The target is a bacterial nucleotidyltransferase substrate binding protein of the TIGR01987 family.

Target sequence: MENLDVRWKQRFDNFKKAFAQLDKAVLQGDFNELERQGLIKSFEYTYELAWNTMRDFLIQKWNVDLMGSKDTIRLAFNLSLIDDGEVWMEMVKSRNLTSHTYNMETASFVENDIERKYHLAFKKLIARFDSEE

Starting minibinder sequence: MSRRERALRLLQFLLDLLVIYTADFAAEGDEVNDDVGDAGGGMTVKQIFERFVQSFIDLMKEVMKEL

Predicted complex (target, then binder):
């Protein structure tokens, strides 16, 4: 049987590792087309770890039954774990688009949102989780 | 920075990220996430992982053309 307190902390460590890669890419800036694709890959993974860390944390702290990313984000917002729920819902849409993206225009819009909004949202969540442990 | 140097930097970045991703996947069994619309599409966790790894490999192949 899993120790839920250890599970969310282990996933949080991986989330921080993935964010460090994303952060490095964002700080470099000025992406060519291939670098943009690399940034988007980094975002996709960082996002998956972030919402799953939220899910594990909420299950452990509140003994809830959470199935997917949208339910997790809604509860996190309602419990003030995050204050930027609309940005996180935009990430859900962007993650779906990157799975079906067939053109550079869509990739450019997602890149812009990563740099302007999503990077900050991840950083804020990390700071919030660091305050929990 | 030259185009070749940027390509080498990107290749290393993708390798580092792939290592993190594969290690994370090996340590846990992930649930299918149906909240992201059709992205999962009835695929197993293993199938989703393999598609993501393949997309990394495809991108790395494109980056190597810049060398």
């Amino acid at each position: 049987m899993e120790n839920l307190d250890v599970r969310w902390k282990q996933r949080f460590d991986n989330f921080k590792k993935a964010f460090a890669q994303l952060d490095k890419a964002v700080l470099q800036g000025d992406f060519n087309e291939l670098e943009r694709q690399g940034l988007i890959k980094s975002f996709e993974y960082t996002y998956e770890l972030a919402w799953n860390t939220m899910r594990d944390f909420l299950i452990q702290k509140w003994n809830v039954d959470l199935m997917g990313s949208k339910d997790t984000i809604r509860l996190a917002f309602n419990l003030s774990l995050i204050d930027d729920g609309e940005v996180w819902m935009e990430m859900v849409k962007s993650r779906n688009l990157t799975s079906h993206t067939y053109n550079m225009e869509t990739a450019s819009f997602v890149e812009n949102d990563i740099e302007r909004k999503y990077h900050l949202a991840f950083k804020k969540l990390i700071a919030r989780f660091d305050s929990e442990e | 920075m030259s185009r070749r140097e940027r390509a080498l930097r990107l290749l290393q970045f993708l390798l580092d990220l792939l290592v993190i991703y594969t290690a994370d996947f090996a340590a846990e069994g992930d649930e299918v996430n149906d909240d992201v619309g059709d992205a999962g599409g009835g695929m197993t966790v293993k199938q989703i992982f393999e598609r993501f790894v393949q997309s990394f490999i495809d991108l790395m192949k494109e980056v190597m053309k810049e060398l």

All structures and outcomes here come from computational prediction, and none has been measured in an assay.

The first mutant, R6H, ranks lower than the starting design, which remains the template for further substitutions. In the binder's first helix, Arg6 forms a salt bridge with target Glu35 and a hydrogen bond to the backbone of target Asp30. The shorter, mostly neutral histidine hydrogen-bonds to Glu35 but misses Asp30, and the binder shifts.

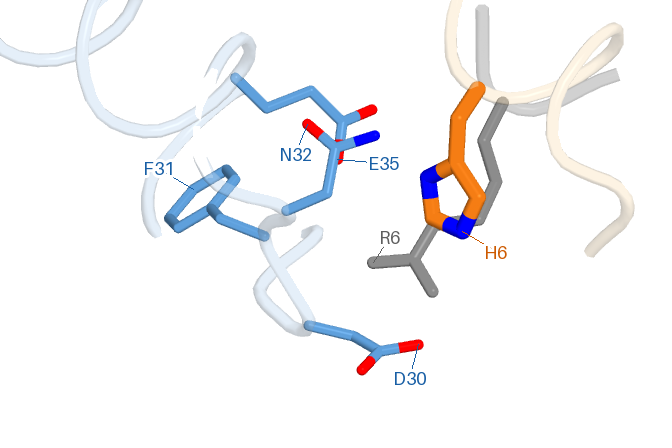
R6H near Asp30 and Glu35, with the old side chain gray, the new one orange and target residues blue. Dashes in these pictures mark polar contacts in a single prediction; only those that persist from model to model count as bonds in the text.

R6K is expected to reduce affinity. Lysine keeps the positive charge yet only grazes target Asn32 and Glu35, which suggests that this site needs arginine's reach and branched hydrogen-bonding head.

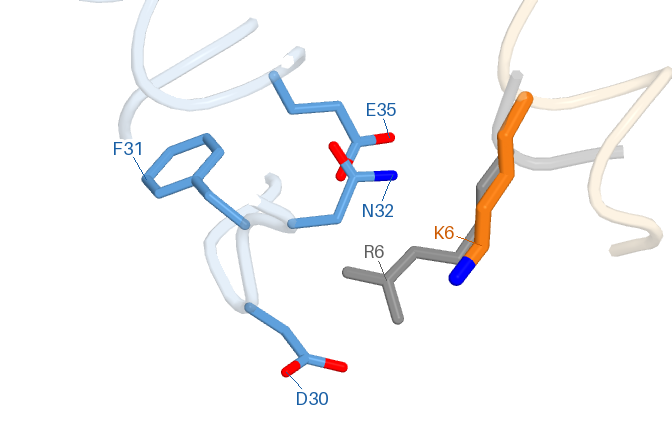
R6K beside target Asp30, Asn32 and Glu35.

D34R, in the binder's loop, ranks far higher and becomes the template. Asp34 has no lasting partner, whereas arginine lies against target Arg55 and hydrogen-bonds to target Asn52 and the Met67 backbone. Binder Asp38 also settles against target Gly68 and Ser69. Engaging the loop apparently outweighs the cost of bringing two arginines together.

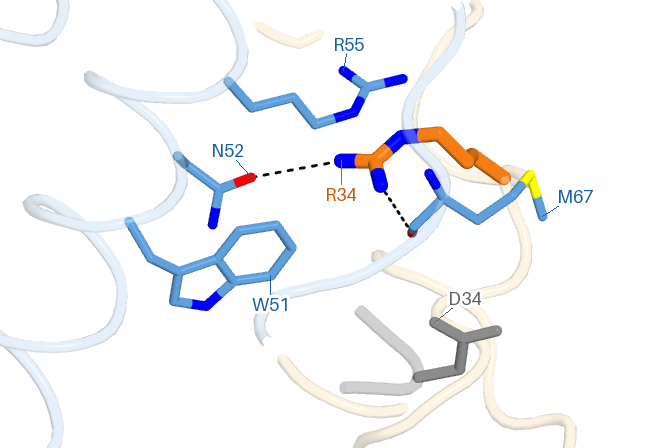
D34R with target Trp51, Asn52, Arg55 and Met67, the old binder superimposed on the new pose.

The double mutant F13H/R34E is expected to hurt greatly. Phe13, in the first helix, rests on target Gln21, Ala25, Gly38 and Ser42, while the smaller, polar histidine merely brushes Gln21. Glu34 gives up the arginine's contacts. Either loss could account for the drop.

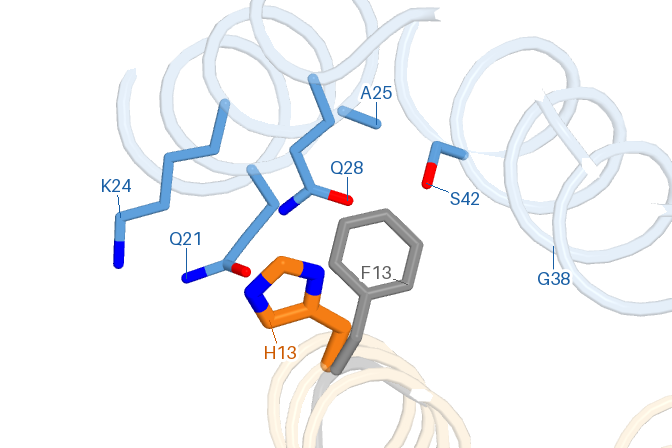
F13H among target Gln21, Ala25, Gly38 and Ser42.

With F52D, in the second helix, the ranking is essentially unchanged, and the template keeps Phe52. Ring packing against target Lys41, Glu44 and Tyr45 gives way to a salt bridge with target Arg95, seemingly an even exchange.

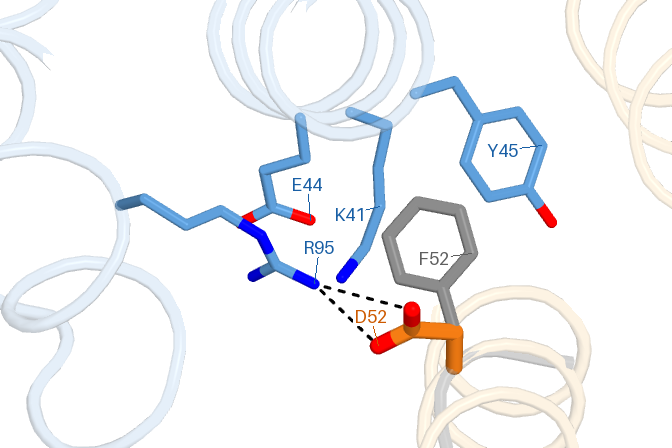
F52D near target Lys41, Glu44, Tyr45 and Arg95.

E28D ranks about level with the template and is not retained. The shorter acid preserves the first helix's salt bridge to target Arg11 and also pairs with target Arg7. Such pairs may add little because water competes for the charges.

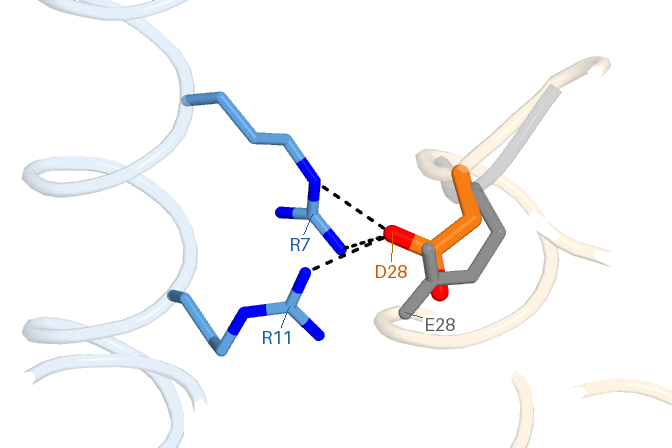
E28D with target Arg7 and Arg11.

R34L is expected to hurt. Leucine touches target Glu48, but its side chain cannot reproduce arginine's hydrogen bonds. Binder Val36 and Asp38 also leave target Trp51 and Gly68, respectively, so hydrophobic bulk seems insufficient to seat the loop.

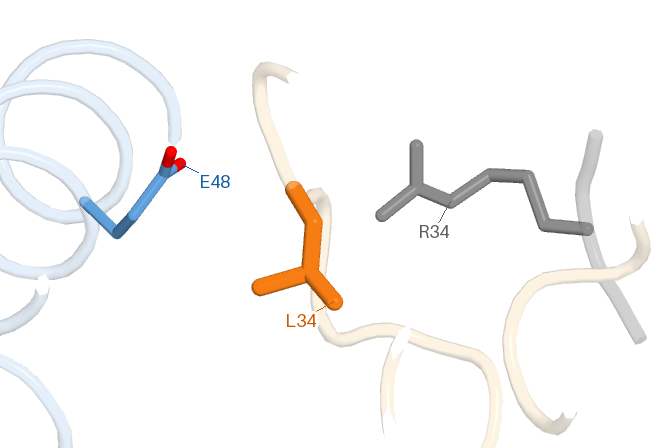
R34L beside target Glu48, the old binder overlaid on the new pose.

Combining two conservative substitutions, L10V/S55T ranks lower. In the first helix, Val10 still meets target Leu34 and Glu35, and in the second, Thr55 preserves the hydrogen bond to target Lys41. The contacts do not explain the result, although both new residues are β-branched and generally suit helices less well.

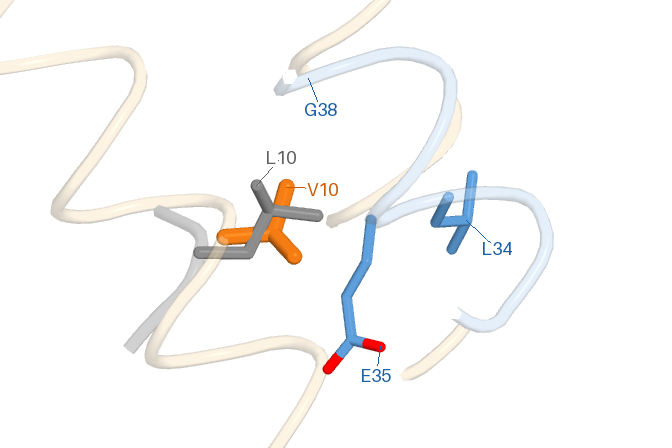
L10V with target Leu34, Glu35 and Gly38.

I20V/Y21H, in the first helix, is expected to reduce affinity. Valine retains isoleucine's contacts with target Asn14, Lys17 and Tyr45, while histidine stays on Tyr45 and adds a hydrogen bond. Elsewhere, binder Arg34, Asp38 and Phe52 lose contacts with target Asn52, Ser69 and Lys41, respectively. The cost may be indirect and cannot be assigned to either substitution.

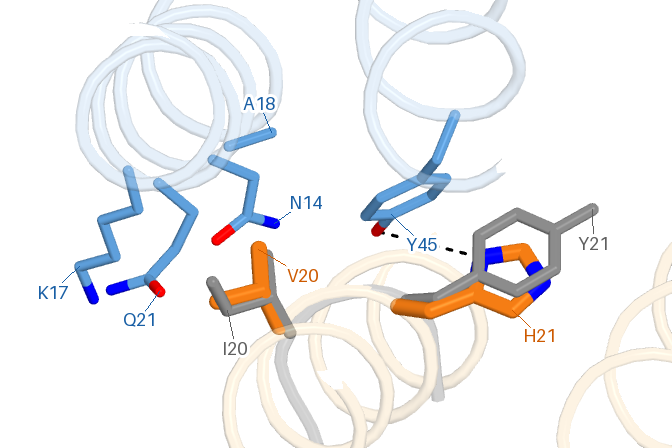
I20V/Y21H near target Asn14, Lys17 and Tyr45.

R9S/L10A ranks far lower. Binder Arg9 hydrogen-bonds to target Gln28 and pairs with target Glu35, while Leu10 covers target Leu34 and Glu35. Neither small replacement holds any contact, so this part of the first helix loses both polar and nonpolar interactions.

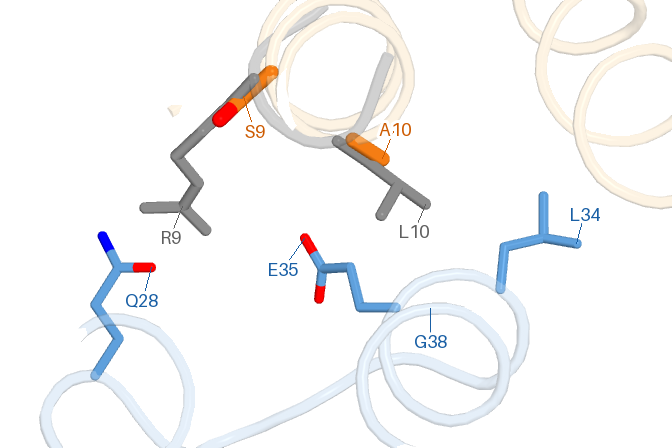
R9S/L10A with target Gln28, Leu34 and Glu35.

The single substitution L10Q is expected to hurt. Glutamine remains against target Glu35 but exchanges leucine's packing on target Leu34 for a hydrogen bond to its backbone. A nonpolar side chain probably suits this surface better.

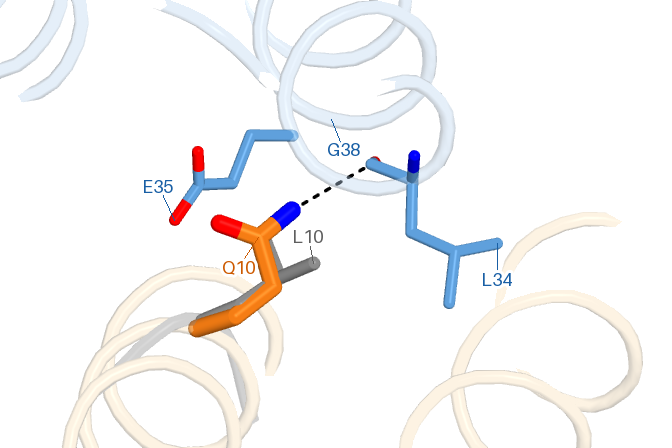
L10Q beside target Leu34, Glu35 and Gly38.

Back in the loop, R34A ranks lower. Alanine only skims target Met67, binder Val36 leaves target Trp51, and binder Asp38 stops hydrogen-bonding to target Ser69. As with leucine, removing the arginine appears to loosen its neighbors.

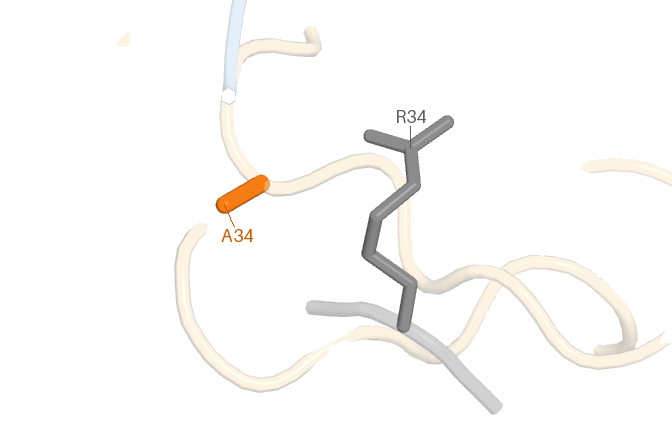
R34A, with the old binder superimposed on the new pose.

For L10F/V63M, affinity is expected to be sharply reduced. Phe10 keeps leucine's partners and adds target Gly38, while Met63, in the second helix, touches target Leu34 as valine does. Binder Asp38 loses packing on target Ser69, but the contacts hardly explain so large a fall. Crowding by two larger side chains is one possibility.

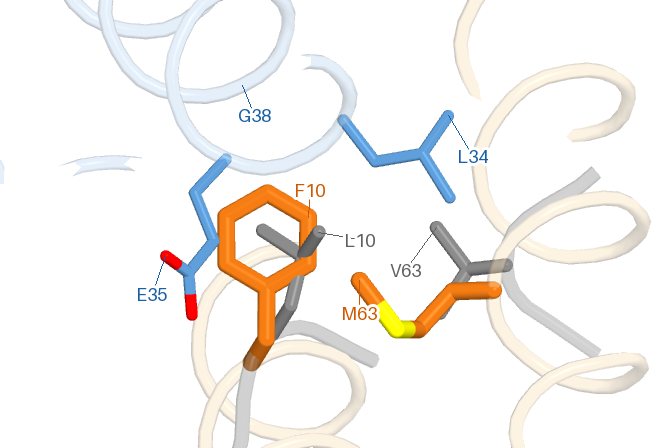
L10F/V63M around target Leu34, Glu35 and Gly38.

G37K is expected to enhance affinity and joins D34R in the template. The loop glycine scarcely reaches target Met67, whereas lysine lies against it and forms a backbone-to-backbone hydrogen bond. Binder Asp24 also pairs with target Arg7, although Arg34 loses its bond to target Asn52. Since lysine forms no salt bridge, the benefit may come from packing and a less flexible loop.

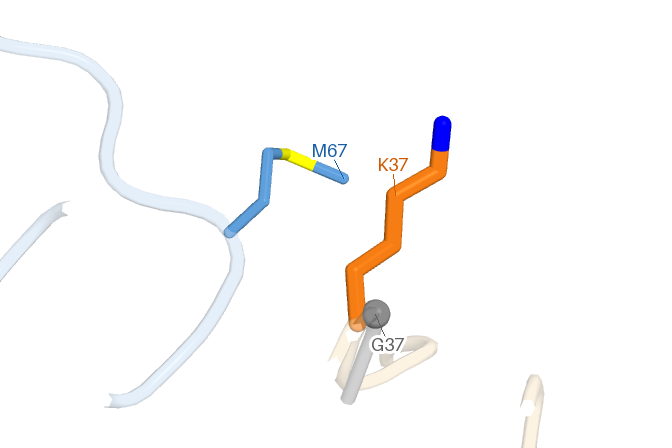
G37K next to target Met67.

F52D/F56N ranks higher, and both substitutions are carried forward. Binder Asp52 replaces ring packing with a salt bridge to target Arg95 and backbone hydrogen bonds with target Lys41 and Tyr45, despite lying near the target's acidic Glu44 and Glu48. Asn56 keeps phenylalanine's contact with Lys41 and adds a hydrogen bond to Tyr45, while binder Leu14 and Leu17 close onto Lys41. Polar residues plausibly suit this charged patch. F52D alone is neutral on the earlier template, so the gain could reflect Asn56, the pair or the changed background.

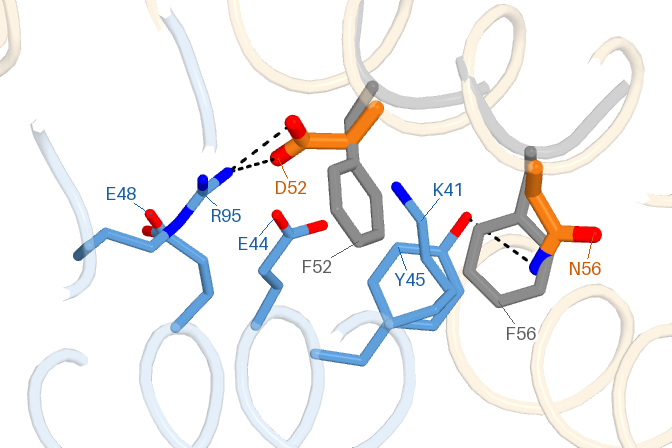
F52D/F56N among target Lys41, Glu44, Tyr45, Glu48 and Arg95.

L14N/R51M is expected to hurt. In the second helix, Met51 removes a positive charge near target Arg95 and touches target Ser99, which looks favorable. In the first, Asn14 largely loses leucine's packing on target Lys41. That loss is the likelier cause, though neither substitution is tested alone.

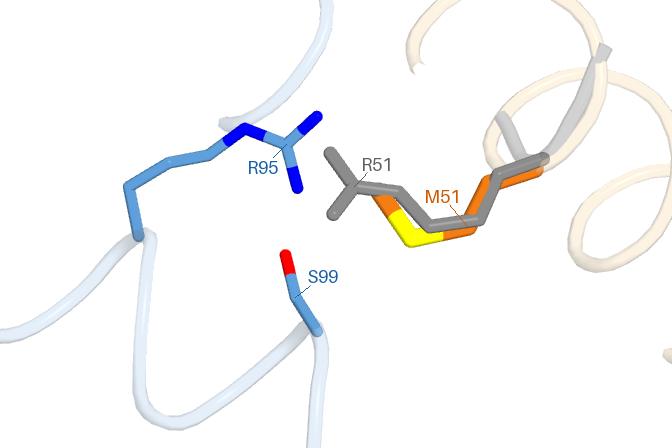
R51M with target Arg95 and Ser99.

E28L is expected to leave affinity about the same, and the template is unchanged. Leucine rests against target Arg11 in place of glutamate's salt bridge. Together with E28D, this suggests that binder position 28 is tolerant.

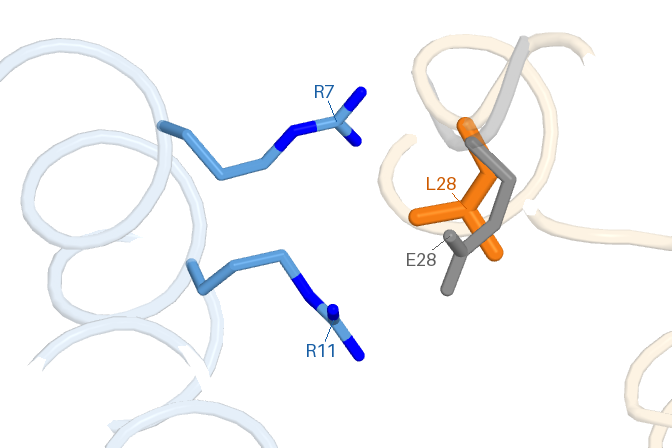
E28L near target Arg7 and Arg11.

R34E/E66T ranks lower. Binder Glu34 loses arginine's packing on target Arg55 and finds no stable partner despite its complementary charge, while Lys37 and Asp38 lose packing on target Met67 and Gly68. At the end of the second helix, Thr66 retains little of glutamate's contact with target Leu34. The loop changes echo earlier Arg34 replacements, but threonine may share the cost.

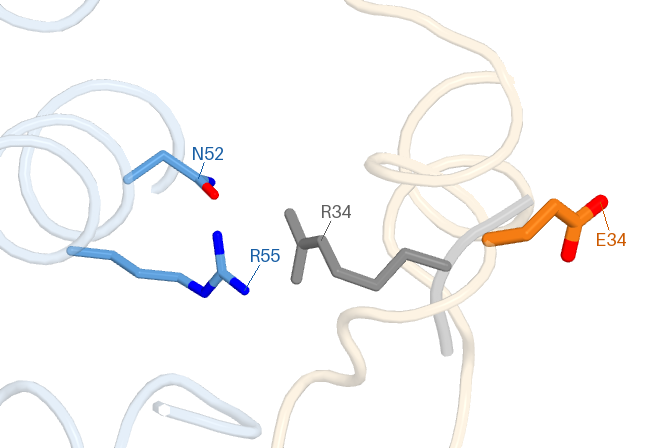
R34E beside target Asn52 and Arg55.

The best design overall is D34R/G37K/F52D/F56N, which ranks far higher than the start and has a confidently predicted interface.

Final sequence: MSRRERALRLLQFLLDLLVIYTADFAAEGDEVNRDVKDAGGGMTVKQIFERDVQSNIDLMKEVMKEL

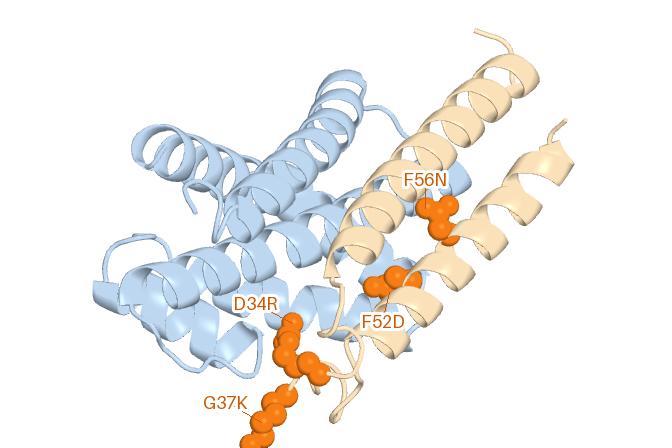
The final complex, with the target pale blue, the binder pale orange and side chains that differ from the start as orange spheres.

The predictions favor a binder that engages this target with both helices and the loop between them. The first helix does best with arginines at 6 and 9 facing target Glu35, leucine at 10 against target Leu34, phenylalanine at 13 over target Gly38 and leucine at 14 on target Lys41, although the evidence for 9, 13 and 14 comes from double mutants. In the loop, Arg34 and Lys37 are preferred, lying against target Arg55 and Met67. In the second helix, the polar pair Asp52 and Asn56 is favored opposite target Arg95, Lys41 and Tyr45.

Binder position 28 accepts either acid or leucine. The predictions argue against histidine or lysine at 6, a polar residue at 10, and acidic or nonpolar replacements for Arg34. Changing the size of Leu10 also looks risky, since every double mutant that does so ranks lower.